# Designing a nanobody against the UPF0102 protein DNU06_03615

The target is DNU06_03615, a UPF0102 family protein from Bacteroidota. Its binding site combines a helical face with neighbouring strand and loop residues, including the tail of the chain.

Target sequence: MANHNEIGKKGEEIAKKYLLDKGYKVLACNYRFKHLEIDIICEKDCHLIIVEVKTRQSSYLAGPEDTVSKTKQKGIIKCANAYIIEHEIDMETRFDIIAIILNTNEKSIVHIEDAFYPLR

Starting nanobody sequence: QVQLQESGGGLVQAGGSLRLSCAASGYTGSIEGMAWYRQAPGKEREFVAAITSGVIRYYADSVKGRFTISRDNAKNTVYLQMNSLKPEDTAVYYCAAETEDSPDDYLYWGQGTQVTVSS

Predicted starting complex, target first:
């Protein structure tokens, strides 16, 4: 059984390929600002799209595991703000979640567009 | 504890414009974001627009292209420029804020300002 780090890396690779196949332009992976990190930053249809990838090995843990906690959302938003300033982005921002189940029997991808936004 | 005061509401004809302001006071820490919500009679309060401490702006689909949110960090004030107003924009508009110390899911709210758009 692969460890959590290996499974997470595979999930991010799967998410990146999925996005490329859907016509997104990938701008950065694993972007860091201080202790904060964004898994994938991409662009489509004049939107900057910030993607959090959630990977797990089993659907038996069904429930809120596919959601992103409010604390994590705030961190992602702060990190995105730093990216936008650094790269002088002039596009509207959207925050997505890609949830992946990955094991020897199953590979499923759920893309939740516009999954969260500031002050909701 | 932060206090929010909205102003700028009023009566305007369809197609007209208004600019709302919301001043934040009574807080010495960082205000991480500010937003506008609105509530029409008999309806639930709904999100209109948000702005982070600097650069990320987000709009509800119903107002995209017509409303612009902006923020003056020196004054801790957020603005909502409302153009091409429609009768369905009639509502009480509420300012909301999130501070660095806010619990998860907690927003501070203003008292609201009435916007009425006549046909």

Nothing here has been assayed: all structures and binding effects are computed predictions. Numbering runs sequentially along each chain, with no antibody scheme.

At the start, the binder's CDR2 sets Val55 and Ile56 against the target helix around Asn81 and Ile84. Binder Ala35, Tyr37, Ala50 and Leu107 gather around target Leu119, while the acidic CDR3 pairs with target Lys70 and Lys74. Each round changes the parent sequence, meaning the best design so far.

## Round 1: A97W/S102D/D104T

The complex formed by the target and the binder bearing A97W/S102D/D104T is likely much looser than with the parent sequence. Binder Ala97 and Ser102 only graze the target, whereas Asp104 forms a salt bridge with target Lys74 and a hydrogen bond with Thr71. The variant cannot be placed reliably, so its contacts are unknown and no single change can be blamed. The parent stays.

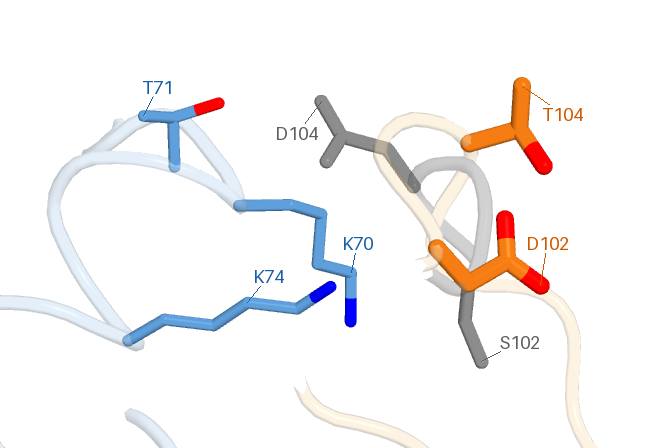
D104T and S102D laid onto the parent's pose, with old side chains gray, new ones orange, and target Lys70, Thr71 and Lys74 blue. In every panel, a dashed line is a polar contact in that particular model; the discussion ignores those that don't recur across predictions.

## Round 2: I51F

Basically, I51F pushes predicted binding downward. Binder Ile51 just brushes target Leu119, and phenylalanine finds no lasting contact. Next door, binder Ala50 loses target Pro118 and Leu119, and binder Thr52 loses its hydrogen bond to target Asn81. The ring may therefore disturb how CDR2 sits, and the change is dropped.

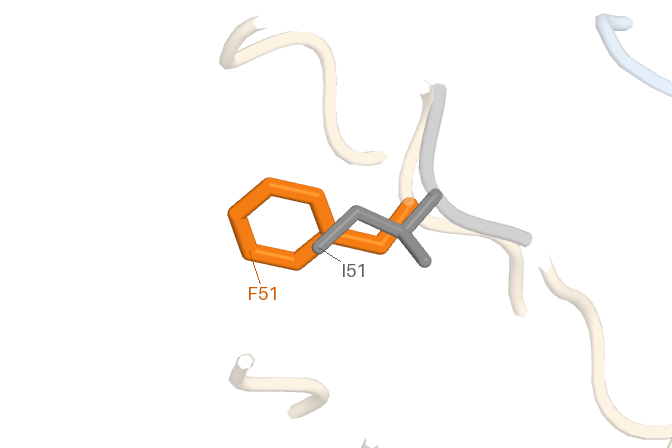
I51F, with no target residue near enough to draw.

## Round 3: T52V/Y58I/D104P

Once T52V/Y58I/D104P is in the sequence, affinity is expected to be lower. The three original side chains hydrogen-bond to target Asn81, Asp114 and Thr71 respectively, and all three replacements are nonpolar. With no dependable model of the new complex, their separate effects remain unclear. None is kept.

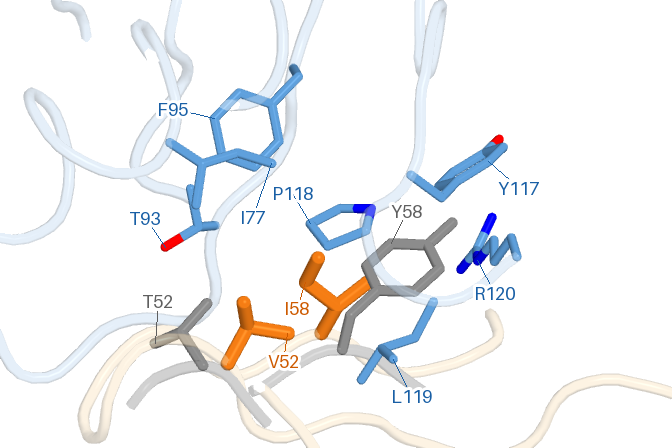
Y58I and T52V beside target Ile77, Phe95, Tyr117 and Pro118.

## Round 4: Y58I/A97M/D104S

Y58I/A97M/D104S, compared with the parent sequence, is predicted to reduce affinity for the target. Binder Ile58 gives up the hydrogen bond to target Asp114 and rests against Thr93, Phe95, Tyr117 and Pro118. Binder Met97 hardly reaches target Leu119, and binder Ser104 lacks aspartate's links to target Thr71 and Lys74. The lost polar contacts may outweigh the added packing, and the parent stands.

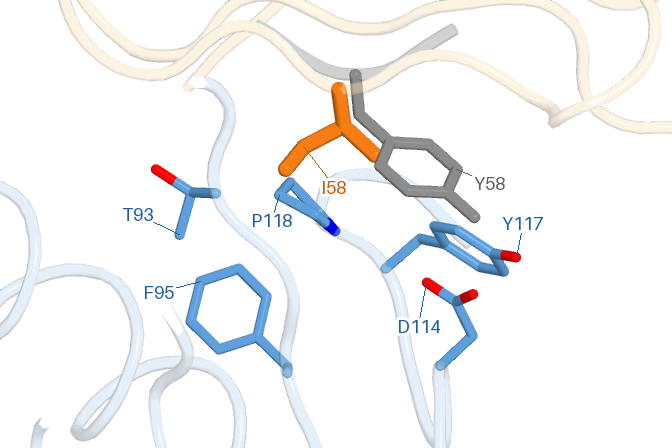
Y58I among target Thr93, Phe95, Asp114, Tyr117 and Pro118.

## Round 5: I51W/D104T/D105Q

I51W/D104T/D105Q is worth a look, because it impairs modelled binding to the target. Binder Thr104 and Gln105 still touch target Lys70, but the aspartates' salt bridges are gone. Binder Trp51 stays peripheral, while its neighbour Thr52 loses the hydrogen bond to target Asn81, as in round 2. Both lost charge and extra bulk could contribute, and the set is discarded.

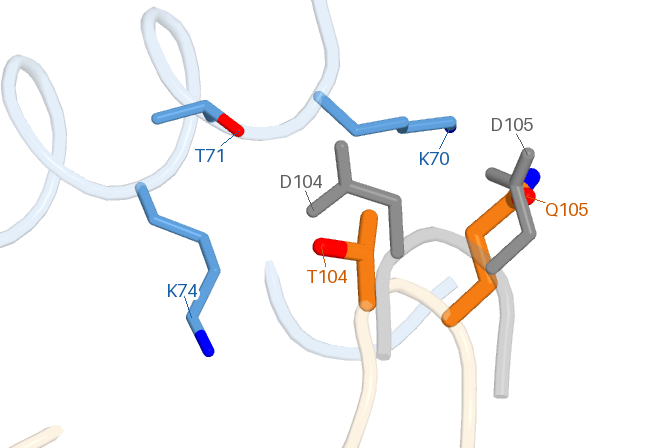
D104T and D105Q near target Lys70, Thr71 and Lys74.

## Round 6: E32D/Y58S/D104P

With E32D/Y58S/D104P, the complex is likely tighter than with the parent sequence. Binder Ser58 trades tyrosine's hydrogen bond to target Asp114 for one to Arg120 and lies against Tyr117 and Pro118. Binder Phe47 also gains contact with target Arg120, so the smaller residue may let the tail settle closer.

Binder Asp32 remains marginal, and Pro104 touches target Thr71 without the old salt bridge to Lys74. Credit cannot be divided among the three changes, and all enter the parent sequence.

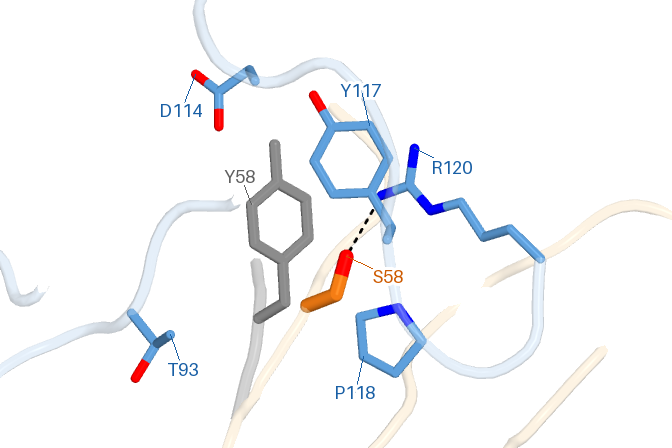
Y58S with target Thr93, Asp114, Tyr117, Pro118 and Arg120.

## Round 7: T52Y/P103N/D105W

Basically, T52Y/P103N/D105W leaves predicted binding about where it is. Binder Tyr52 spreads over target Ile77, Lys78, Asn81 and Pro118, while binder Ser53 takes over hydrogen bonding to Asn81. In CDR3, Asn103 makes no persistent contact and Trp105 leans on target Lys70 as the aspartate does. Binder Ala50 loses target Leu119, and gains and losses seem to cancel. The parent is retained.

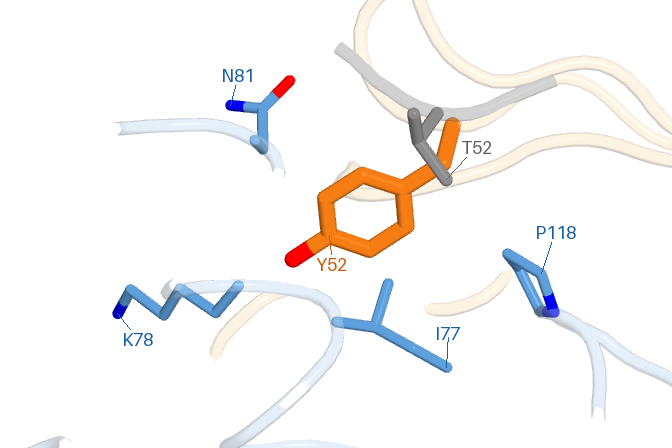
T52Y against target Ile77, Lys78, Asn81 and Pro118.

## Round 8: I56V/T99D/P104T

Once I56V/T99D/P104T is in the sequence, computed affinity is far lower. The shorter binder Val56 keeps target Thr93, Phe95 and Pro118 but no longer reaches Ile84. Binder Asp99 and Thr104 have no stable partners, and other CDR3 contacts with target Lys70 and Lys74 disappear. Loosening two regions at once may explain the size of the drop. The changes are set aside.

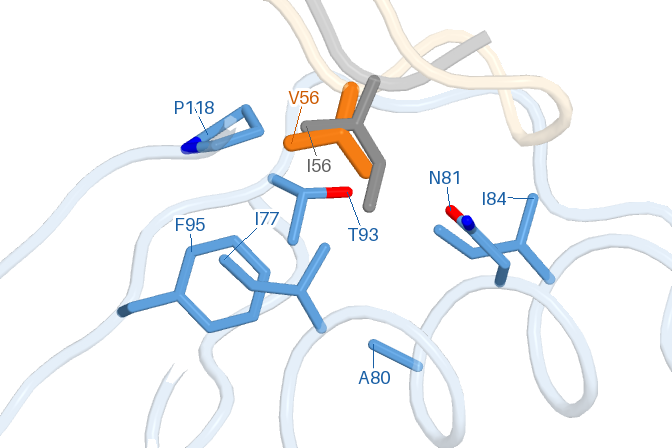
I56V amid target Ile77, Ile84, Thr93, Phe95 and Pro118.

## Round 9: T52V

T52V, compared with the parent sequence, is predicted to enhance affinity for the target. Replacing a hydroxyl with a methyl costs the hydrogen bond to target Asn81, but adds contact with Ile77 and keeps Pro118. A compact nonpolar side chain plausibly suits the space between these hydrophobic residues.

The binder also shifts, bringing its Phe47, Ala50 and Val55 onto target Tyr117, Pro118 and Ile84 respectively. T52V is carried forward. Its presence in round 3 shows that a combination's result need not apply to each member.

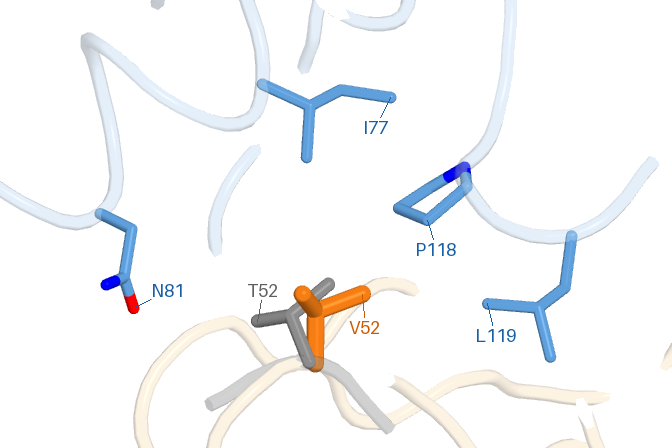
T52V beside target Ile77, Asn81, Pro118 and Leu119.

## Round 10: S53Y/Y59F/D105I

S53Y/Y59F/D105I is worth a look, because it severely impairs predicted binding. Binder Tyr53 gains packing along the target helix, and binder Phe59 adds a backbone hydrogen bond to target Glu92. However, binder Ile105 touches target Lys70 in place of a salt bridge to Lys74, and binder Arg57 and Ser58 lose their hydrogen bonds to the backbone of target Met91 and Thr93. Those polar links may matter more than the gains. The parent stays.

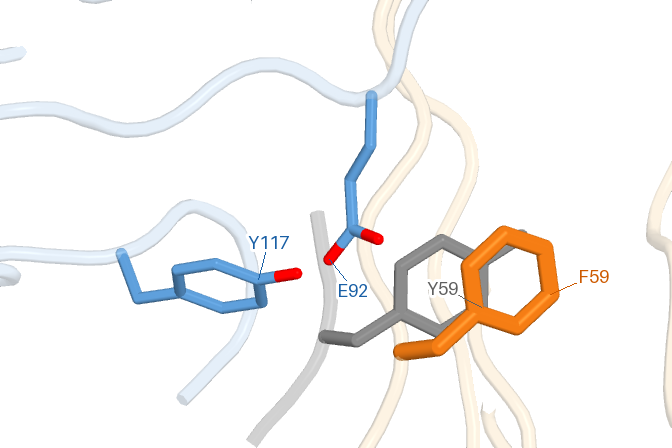
Y59F with target Glu92 and Tyr117.

## Round 11: A35D

The complex formed by the target and the binder bearing A35D is likely far looser than with the parent sequence. Binder Ala35 sits against target Leu119, and the variant yields no trustworthy binding geometry. Burying a carboxylate beside leucine would strip away its water without supplying a partner, which is a probable cause. Alanine is kept.

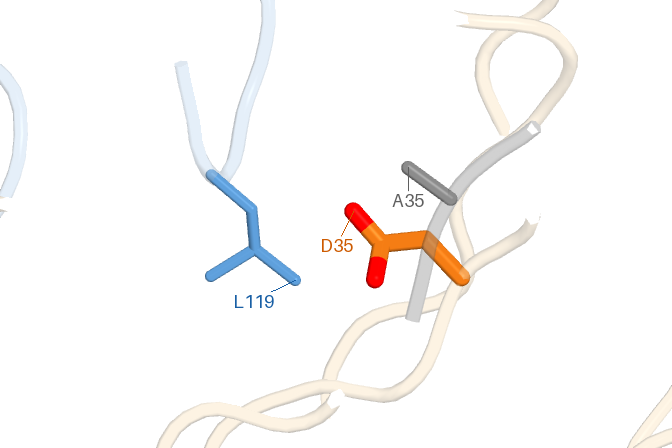
A35D next to target Leu119.

## Round 12: G33A

Basically, G33A pushes modelled binding sharply downward. The added methyl meets target Leu119, which glycine only skims. Yet binder Phe47 and Ala50 lose target Tyr117 and Pro118, and binder Arg57 loses its salt bridge to target Asp90. Even a methyl may displace the tail, or the loop may need glycine's flexibility. Glycine remains.

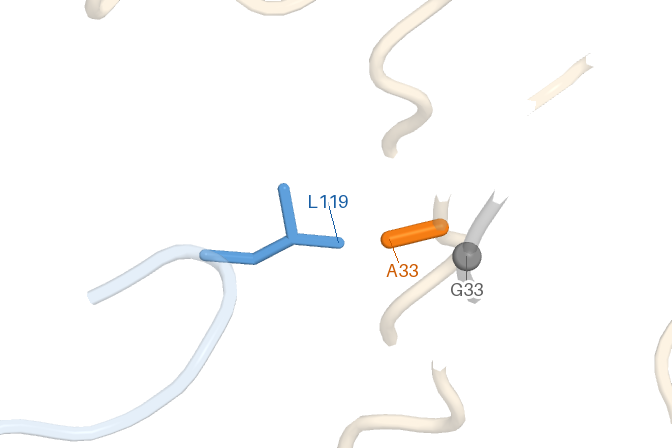
G33A next to target Leu119.

## Round 13: Y59R

Once Y59R is in the sequence, affinity is expected to be lower. Binder Arg59 keeps tyrosine's contact with target Glu92 and adds a salt bridge to it, but binder Arg57 loses its hydrogen bond to the backbone of target Met91. The new charge pair may not repay that loss, though the contacts give only a partial explanation. Tyrosine stays.

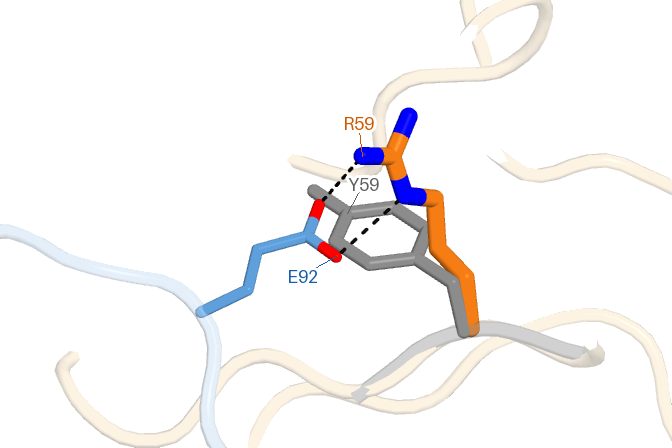
Y59R beside target Glu92.

## Round 14: V52W

V52W, compared with the parent sequence, is predicted to reduce affinity for the target. Binder Trp52 keeps target Ile77 and Pro118 and extends to Lys78 and Asn81. Meanwhile, binder Phe47, Ala50 and Ile56 lose target Tyr117, Pro118 and Ile77 respectively. The large ring seems to undo part of the fit that valine allows, and it is not adopted.

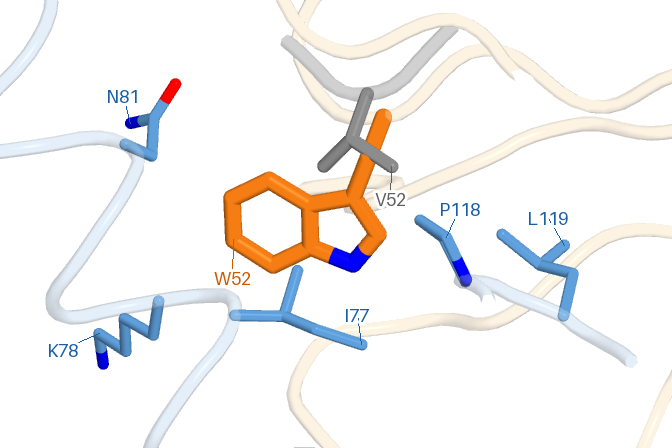
V52W among target Ile77, Lys78, Asn81, Pro118 and Leu119.

## Round 15: S53L/I56L/S58Y

S53L/I56L/S58Y is worth a look, because it greatly weakens computed binding. Binder Ile56 nestles among target Ile77, Ala80, Asn81, Ile84, Thr93 and Phe95, whereas the differently branched leucine keeps only Ile84 and Thr93. Binder Leu53 and Tyr58 add packing, but serine's hydrogen bond to the target Thr93 backbone is lost. A poorer CDR2 fit is plausible, although no change is isolated. The parent stands.

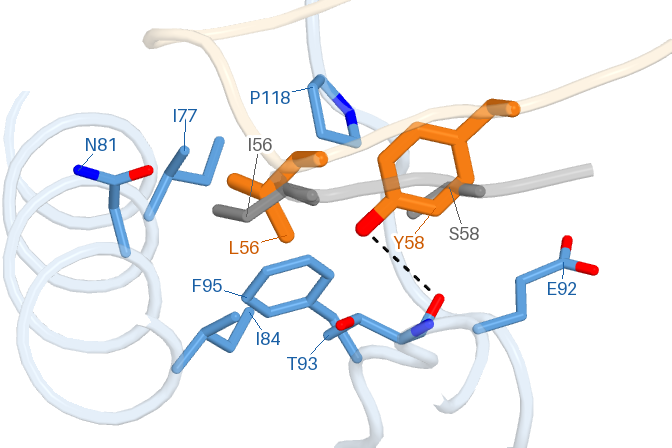
I56L and S58Y with target Ile77, Ile84, Thr93, Phe95 and Pro118.

## Round 16: G33R/I56F/R57N

With G33R/I56F/R57N, the complex is likely much looser than with the parent sequence. In the parent, binder Arg57 pairs with target Asp90 and hydrogen-bonds to the backbone of Met91 and Thr93. The changes remove its charge, enlarge binder residue 56 and put a long charged side chain near target Leu119. Any of these could hurt, but the variant's placement is too uncertain to tell. All are dropped.

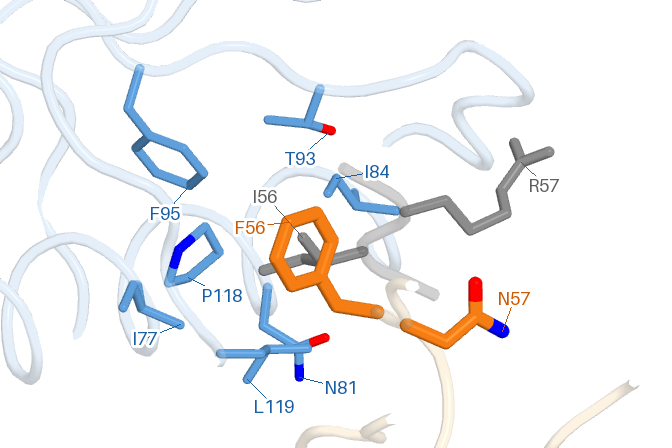
I56F and R57N near target Ile77, Asn81, Ile84, Thr93 and Phe95.

## Round 17: A50Y

Basically, A50Y pushes predicted binding steeply downward. Binder Tyr50 touches target Pro118 just as alanine does, but binder Phe47 leaves target Tyr117, and binder Arg57 and Ser58 lose hydrogen bonds to the target backbone. New links from binder Lys64 to target His47 and Glu92 suggest that the ring levers the binder into a different position. Alanine is retained.

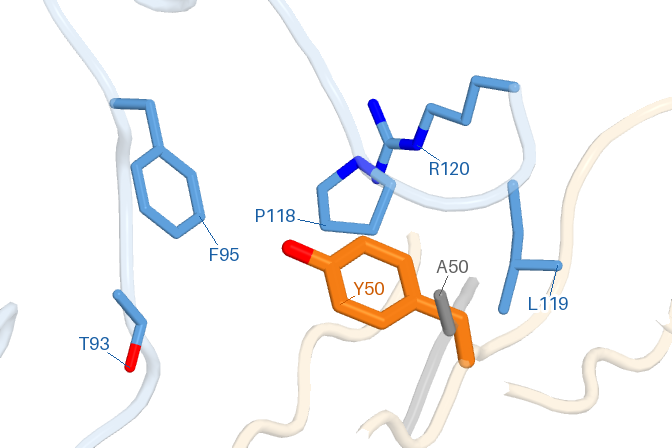
A50Y with target Thr93, Phe95, Pro118, Leu119 and Arg120.

## Round 18: M34E

Once M34E is in the sequence, predicted affinity is essentially unchanged. Both methionine and glutamate have only glancing contact with target Leu119, so the side chain probably points away from the interface. The parent sequence is kept.

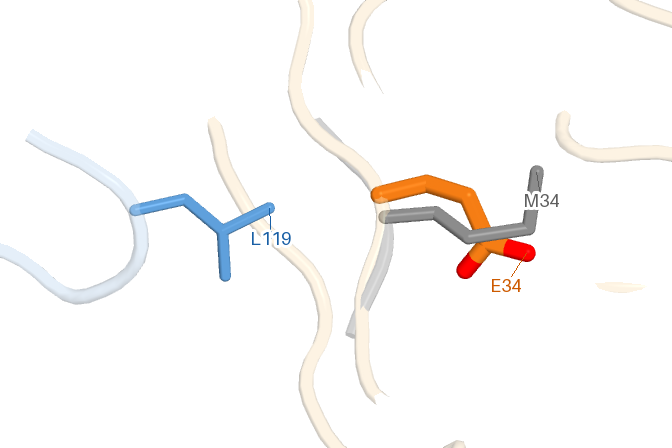
M34E near target Leu119.

## The resulting design

The best design carries E32D/T52V/Y58S/D104P, from rounds 6 and 9. It is predicted to bind far better than the starting nanobody, and its interface is modelled with confidence.

Final sequence: QVQLQESGGGLVQAGGSLRLSCAASGYTGSIDGMAWYRQAPGKEREFVAAIVSGVIRSYADSVKGRFTISRDNAKNTVYLQMNSLKPEDTAVYYCAAETEDSPPDYLYWGQGTQVTVSS

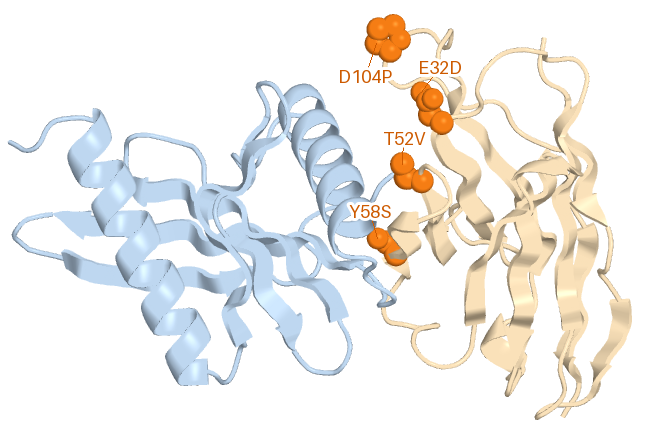
The whole final complex, with the target pale blue, the binder pale orange and side chains that differ from the start as orange spheres.

## What this target wants from a binder

Around target Pro118 and Leu119, the predictions favor small binder residues: Gly33, Ala35 and Ala50. Binder Phe47 and Leu107 add hydrophobic contact with the tail, and Tyr37 hydrogen-bonds to its backbone.

In CDR2, they favor compact, nonpolar Val52 against target Ile77 and Pro118. Binder Ile56 spans the target's helix and strand, while binder Arg57 and a small polar Ser58 secure the target stretch from Asp90 to Thr93. In CDR3, acidic Glu98 and Asp105 complement target Lys74. Support for binder positions 56 to 58 and 105 comes from contacts and combined changes, and for position 98 from contacts alone.

The predictions argue against added bulk at binder positions 33, 50 and 51, aspartate at 35, tryptophan at 52 and arginine at 59. On this surface, an extra local contact often comes at the expense of existing ones, so each change is best judged across the whole interface.